# Redesigning a Minibinder Against a Decarboxylase Domain

A single tryptophan stands out in this binding site, on a helix it shares with leucines and arginines, next to a β-strand. The site belongs to an Orn/Lys/Arg decarboxylase C-terminal domain-containing protein from Actinomycetes, the target of a 70-residue minibinder.

Target sequence: MLGTEASHDLDRLQVLIDVSATGTSGYQARDWLREHRCLDVGLADHRRVLATLSFSDDSSTADRLLDALRGWRSAAACFEPPAPICLPSPRDLQLDSVQLPRDAFFGATEMVAASRAGGRIAAEQITPYPPGVPAVVPGERLTPAVIDYLRSGLSAGMVLPDATDSTLEHIRVVA

Starting binder: SNRKVLDVPYRDEENGYEFFARMTMEKGRRPFLYILLGDYDYKDPKGVKAHEKFEDLLKEELKEFLKKNR

Structure prediction before any mutation:
């Protein structure tokens, strides 16, 4: 029955859960959900968890998910607050585009220490996973706020596969 | 036609607790569900009740959405 192959993607649901309102981190929620609800949680950041669920038996899956969320919300009150992460405002993440991306990417560049990169123009894309959305694209002016966000995230499990230096000790900037 | 979206907003008008979910289905991509777990305090019975209402609403909406788009 080849028609069932077309519906196979509907059997696998990606669920992104924002837990920031609980006063805890996505990392804390991930660990708790894995341990206490056996939920398949692969990725987390300081605010969110990403789970993969079977969707083929929908009402039982939804019940499991919502029970898990209620359980986490109740348990969160007993957790120590996470170490502070430098959480930028949405405005802090909206960087000024001051050069065309291709000019910044292909022009003269240098690596500078992250502590000295504020105010420089990025010459690379930096994409935190999670969530997999670029925080910096070439041609944008770096700010201390976005740098602090990215560096604090690394110690909390964020990965930066697009960055030239995935440890972000140095950042590629326009020379 | 190629992309189907379900939004499930819920707001407890009396206390201002807000919840949101969005379910997206598109051919060639895995179904995606975003949930904002709300800003309610679990120690506040009004917030817990609001979350339970959101749970019931989300369950019913997802059930109908899947039935409609299978």
């Amino acid at each position: 029955m080849l028609g069932t192959e077309a519906s196979h993607d509907l059997d696998r649901l990606q669920v992104l859960i924002d837990v920031s309102a609980t006063g805890t981190s996505g990392y804390q929620a991930r660990d708790w959900l894995r341990e206490h609800r056996c939920l398949d949680v692969g990725l987390a950041d300081h605010r969110r968890v990403l789970a993969t669920l079977s969707f083929s038996d929908d009402s039982s899956t939804a019940d499991r998910l919502l029970d898990a969320l209620r359980g986490w919300r109740s348990a969160a009150a007993c957790f120590e607050p996470p170490a502070p992460i430098c959480l930028p405002s949405p405005r802090d993440l909206q960087l000024d585009s001051v050069q065309l991306p291709r000019d910044a990417f292909f022009g003269a560049t240098e690596m500078v220490a992250a502590s000295r990169a504020g105010g420089r123009i990025a010459a690379e894309q930096i994409t935190p996973y999670p969530p997999g959305v670029p925080a910096v694209v070439p041609g944008e002016r770096l700010t201390p706020a976005v740098i602090d966000y990215l560096r604090s995230g690394l110690s909390a499990g964020m990965v930066l596969p697009d960055a030239t230096d995935s440890t972000l000790e140095h950042i590629r900037v326009v020379a | 036609s190629n992309r189907k979206v379900l939004d499930v907003p819920y707001r407890d008008e009396e206390n201002g607790y807000e919840f949101f979910a969005r379910m997206t289905m598109e051919k060639g991509r895995r179904p995606f569900l975003y949930i904002l777990l709300g800003d309610y305090d679990y120690k506040d019975p009004k917030g817990v009740k609001a979350h339970e209402k959101f749970e019931d609403l989300l369950k019913e909406e997802l059930k109908e959405f899947l039935k409609k788009n299978r």

All structures and binding effects described here, however plausible, were computed rather than measured.

The binder's third strand paired with the target's strand through backbone hydrogen bonds running from target Q14 to D18. The following binder loop and the binder's helix faced the target's helix. Each design added one substitution to the running best, initially the starting binder.

## Design 1: F32->L

Once F32->L was introduced, the binder was predicted to be neither tighter nor weaker. On the pairing strand, F32 had rested against target Q14 and L16, whereas leucine reached only Q14. The ring's contact with L16 appeared dispensable, but the substitution offered no advantage and was not kept.

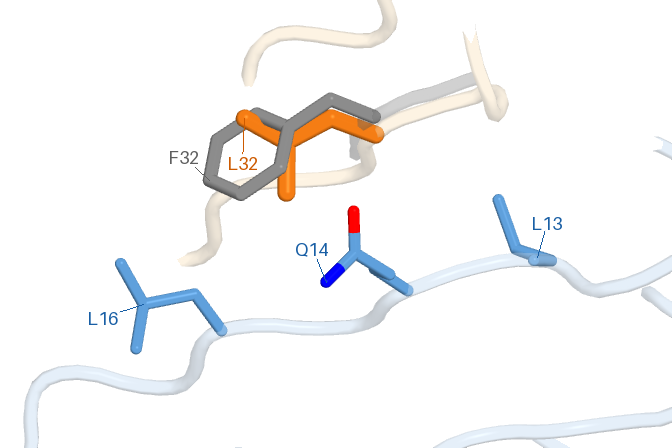
F32->L near target L13, Q14 and L16, with the old side chain in gray, the new one in orange and target residues in blue. Throughout, dashed lines are the polar contacts of just the one model drawn; the discussion ignores those that don't recur across predictions.

## Design 2: Y34->K

The predicted outcome for Y34->K, compared with the running best, was a loss. Further along the same strand, tyrosine had covered target L16 and D18. Lysine retained L16 but left D18, forming no salt bridge despite its opposite charge. A broad ring probably suited this surface better than a flexible chain, and Y34 stayed.

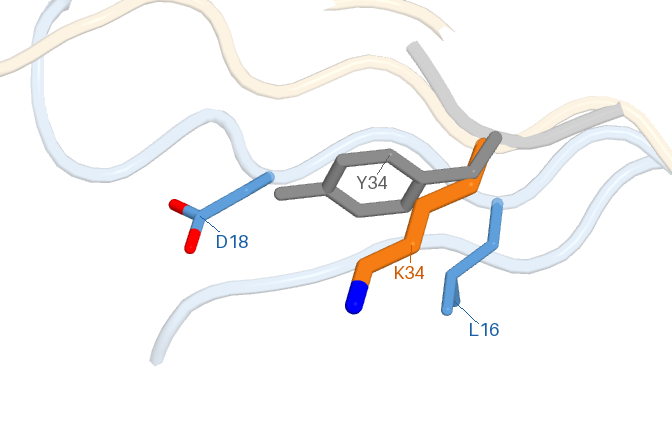
Y34->K beside target L16 and D18.

## Design 3: Y42->F

The binder bearing Y42->F was predicted to engage the target more tightly than the running best. This loop tyrosine had touched target R73 and A77. Phenylalanine kept both and added T22, T24, A76 and the tryptophan, W72, which binder L37 now also reached. Without a hydroxyl to keep hydrated, the ring could presumably settle further into this largely nonpolar patch. The design became the running best.

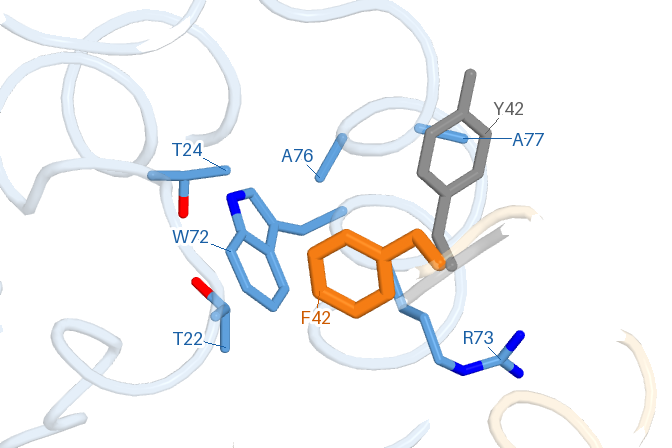
Y42->F among target T22, T24, W72, R73, A76 and A77, with the old binder superimposed on the new pose.

## Design 4: R29->K

With R29->K in place, the binder became much weaker in the prediction. In the loop before the pairing strand, arginine had only grazed target L10, while lysine formed a salt bridge with target D162. Meanwhile, binder R30 lost its hydrogen bond to the target D9 backbone and its packing against R12, and binder I35 traded target I17 for V15 and L69. These shifts did not clearly explain so large a loss. R29 was retained.

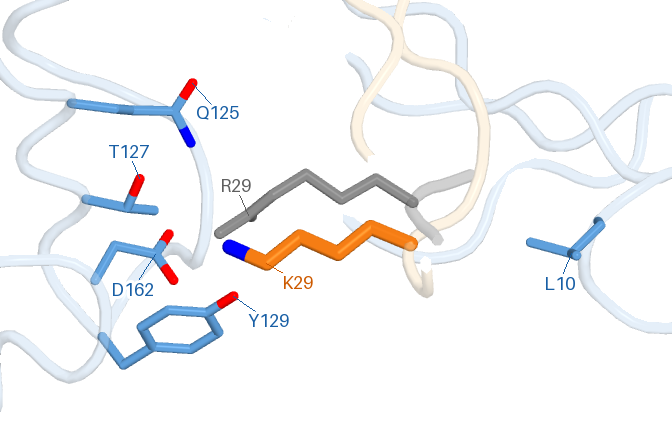
R29->K with target L10, Q125, T127, Y129 and D162.

## Design 5: L36->N

Against the running best, the computed outcome for L36->N was a large loss. Leucine had packed against target D18 from the pairing strand, but asparagine scarcely met it, and binder R30 lost its hold on target D9. Asparagine is polar and a poor strand former, so it may have supported the pairing less well. The substitution was discarded.

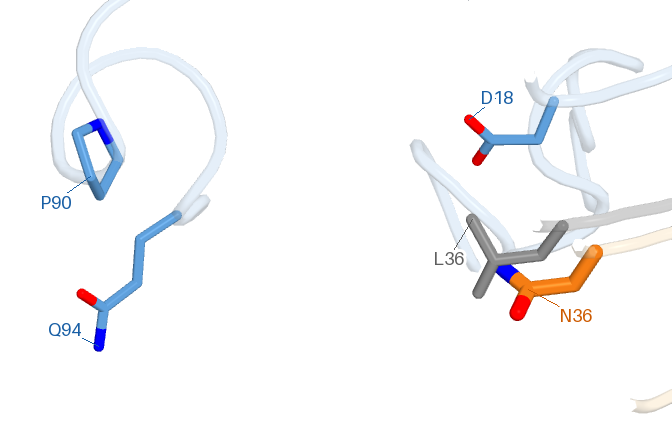
L36->N with target D18, P90 and Q94.

## Design 6: Y40->N

The binder carrying Y40->N was expected to hold the target more tightly than the running best. By this stage the loop tyrosine merely brushed target A21, T22 and R73, and asparagine brushed only the first two. Elsewhere, the binder's terminal R70 met target D57, while binder E52 lost a salt bridge to target R73. The contacts gave no clear reason for the gain, though the loop may have sat more easily without a bulky, little-used ring. N40 was carried forward.

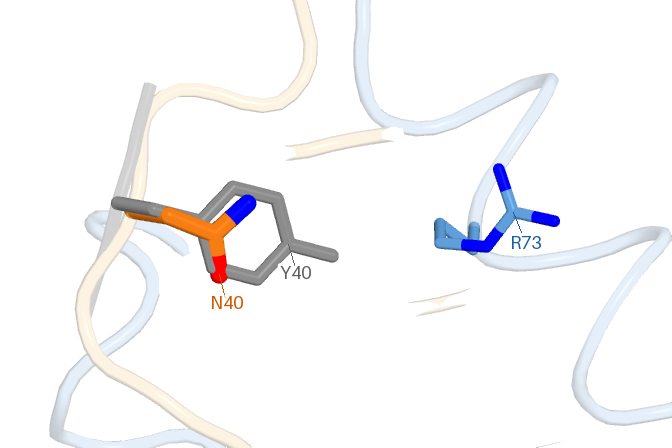
Y40->N near target R73.

## Design 7: E55->Q

Once E55->Q was made, predicted binding became far weaker. From the binder's helix, glutamate had formed salt bridges with target R70 and R73 and packed against target L66. Glutamine, similar in size but neutral, kept L66 and hydrogen-bonded to its backbone but lost both bridges. Binder L37 and F42 also parted from target W72. The negative charge seemed essential between these arginines, and E55 remained.

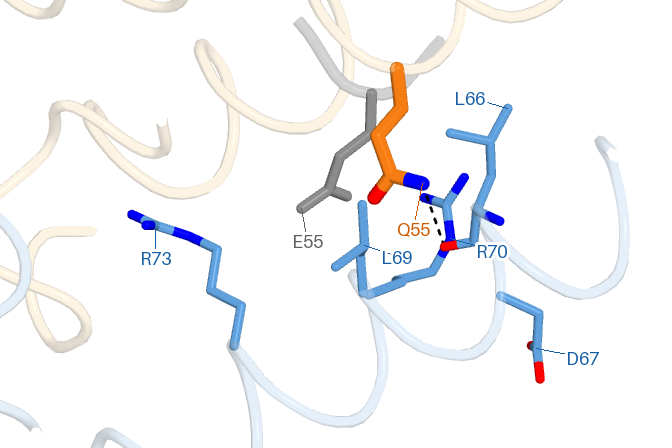
E55->Q facing target L66, D67, L69, R70 and R73.

## Design 8: L37->S

Relative to the running best, L37->S brought a large predicted loss. At the end of the pairing strand, leucine had packed against target I17, T22 and W72 while its backbone hydrogen-bonded to D18. Serine made only glancing contact with D18 and A21. The binder shifted on the target, and its F42 lost target T24 and W72. Leucine, which was retained, probably anchored both the strand and the neighboring loop.

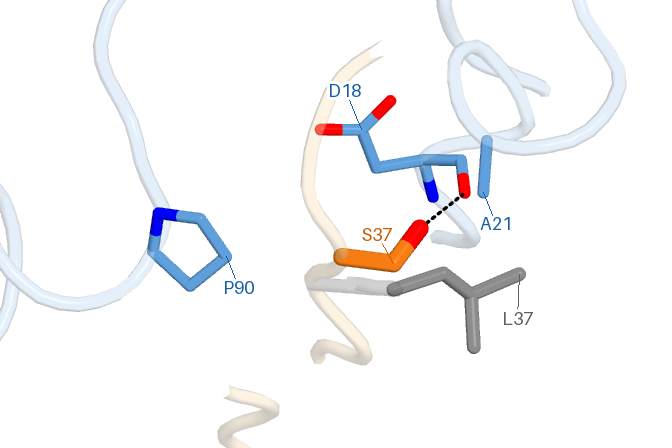
L37->S near target D18, A21 and P90, with the old binder superimposed on the new pose.

## Design 9: K59->E

The binder bearing K59->E was modelled as engaging the target more tightly than the running best. The helical lysine had been lying against target A62, D63 and L66. Glutamate kept L66 and formed a salt bridge with target R70, at the price of approaching the like-charged D63. Pairing with the arginine apparently outweighed that repulsion, and this design became the running best.

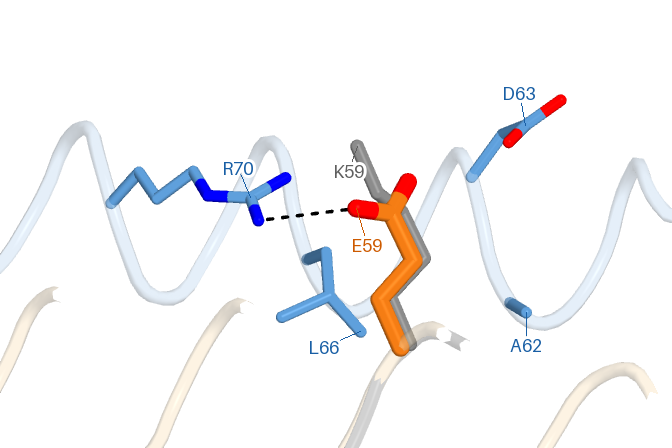
K59->E facing target A62, D63, L66 and R70.

## Design 10: M25->L

After M25->L was introduced, predicted affinity was essentially unchanged. Methionine and leucine both packed against target F55 from the binder's second strand, suggesting that either nonpolar side chain could serve. The running best kept M25.

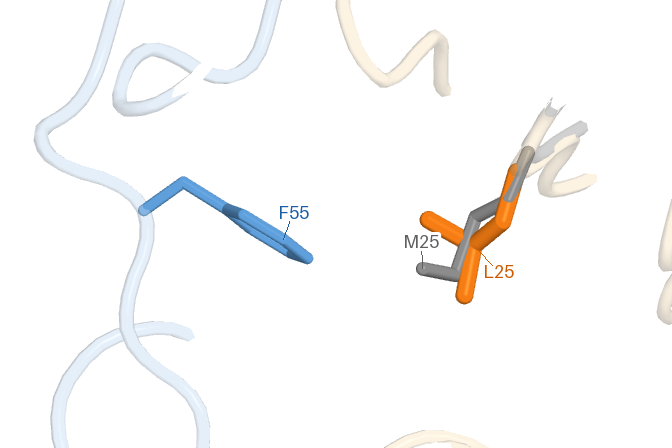
M25->L against target F55.

## Design 11: R30->Q

Compared with the running best, the predicted outcome for R30->Q was a wash. The loop arginine had formed a salt bridge with target D9 and lain against R12 and Q14. Glutamine kept Q14 and hydrogen-bonded to the backbones of D9 and R12, which may have offset the missing bridge. It was not adopted.

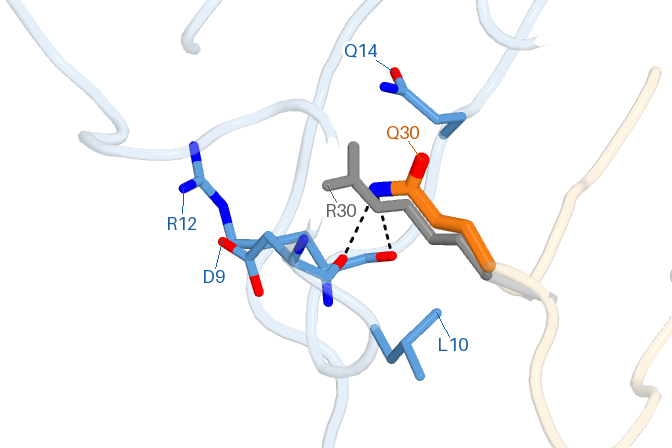
R30->Q with target D9, L10, R12 and Q14, the old binder superimposed on the new pose.

## Design 12: N40->Y

The binder with N40->Y was predicted to engage the target less tightly than the running best. Where asparagine had skimmed target A21 and T22, the restored tyrosine made a backbone hydrogen bond with A21, but binder L37 lost target W72. Together with design 6, this suggested that the loop accommodated the smaller residue better. N40 stayed.

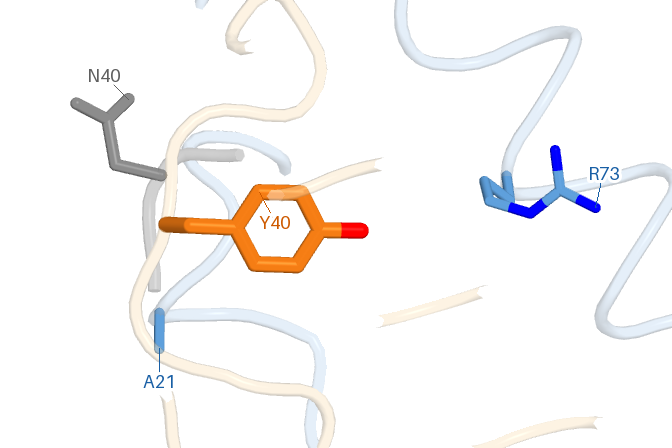
N40->Y near target A21 and R73, with the old binder superimposed on the new pose.

## Design 13: R30->E

Once R30->E was introduced, the binder was computed to be neither tighter nor weaker. Reversing the charge exchanged the salt bridge with target D9 for one with target R12 and added a hydrogen bond to Q14. The target seemingly offered a partner for either charge here, and R30 was left in place.

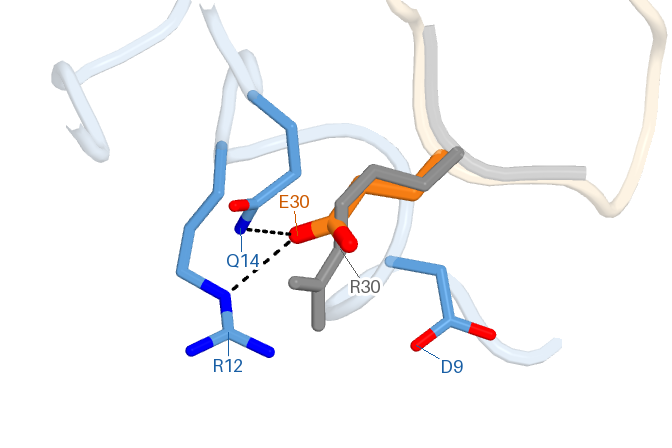
R30->E among target D9, R12 and Q14.

## Design 14: L36->N

Tested again on the updated running best, L36->N gave a predicted loss. This time asparagine packed against target D18 as leucine had, yet binder L37 and F42 both lost target W72. Touching D18 was evidently not enough, and leucine may have helped position the strand's end and the loop beyond it. L36 was kept.

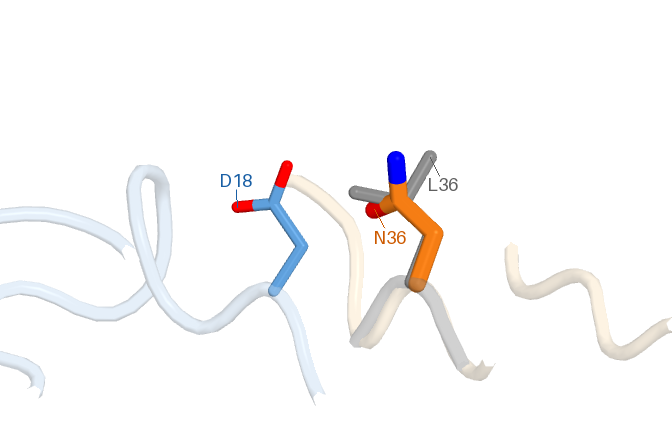
L36->N beside target D18.

## Design 15: R30->K

The binder bearing R30->K was expected to engage the target about as tightly as the running best. Lysine touched target D9 and Q14 but lacked arginine's salt bridge to D9 and its contact with R12. The bridge therefore seemed to contribute little, and the running best was unchanged.

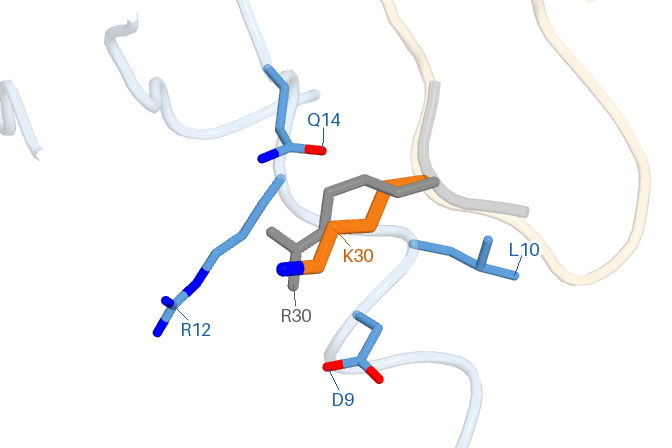
R30->K with target D9, L10, R12 and Q14.

## The final design

The best binder overall was design 9, which carried Y40->N/Y42->F/K59->E and was predicted to bind far better than the starting binder.

Final sequence: SNRKVLDVPYRDEENGYEFFARMTMEKGRRPFLYILLGDNDFKDPKGVKAHEKFEDLLEEELKEFLKKNR

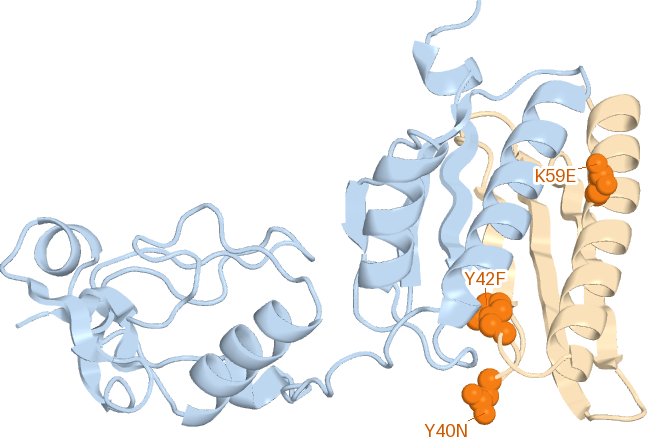
The final complex, with the target in pale blue, the binder in pale orange and side chains that differ from the start as orange spheres.

The predictions favored a binder that paired its strand with target Q14 to D18, with tyrosine at binder position 34 and leucine at 36. They favored nonpolar packing around target W72, supplied by binder L37 and F42, with the smaller asparagine at 40. On the binder's helix, they favored glutamates at 55 and 59 facing the target's arginines, R70 and R73.

Binder position 30 tolerated polar residues of either charge or none, and positions 25 and 32 accepted leucine. The changes to avoid, according to the predictions, were small polar residues at 36 or 37, tyrosine at 40 or 42, loss of the charge at 55, and lysine at 29, 34 or 59.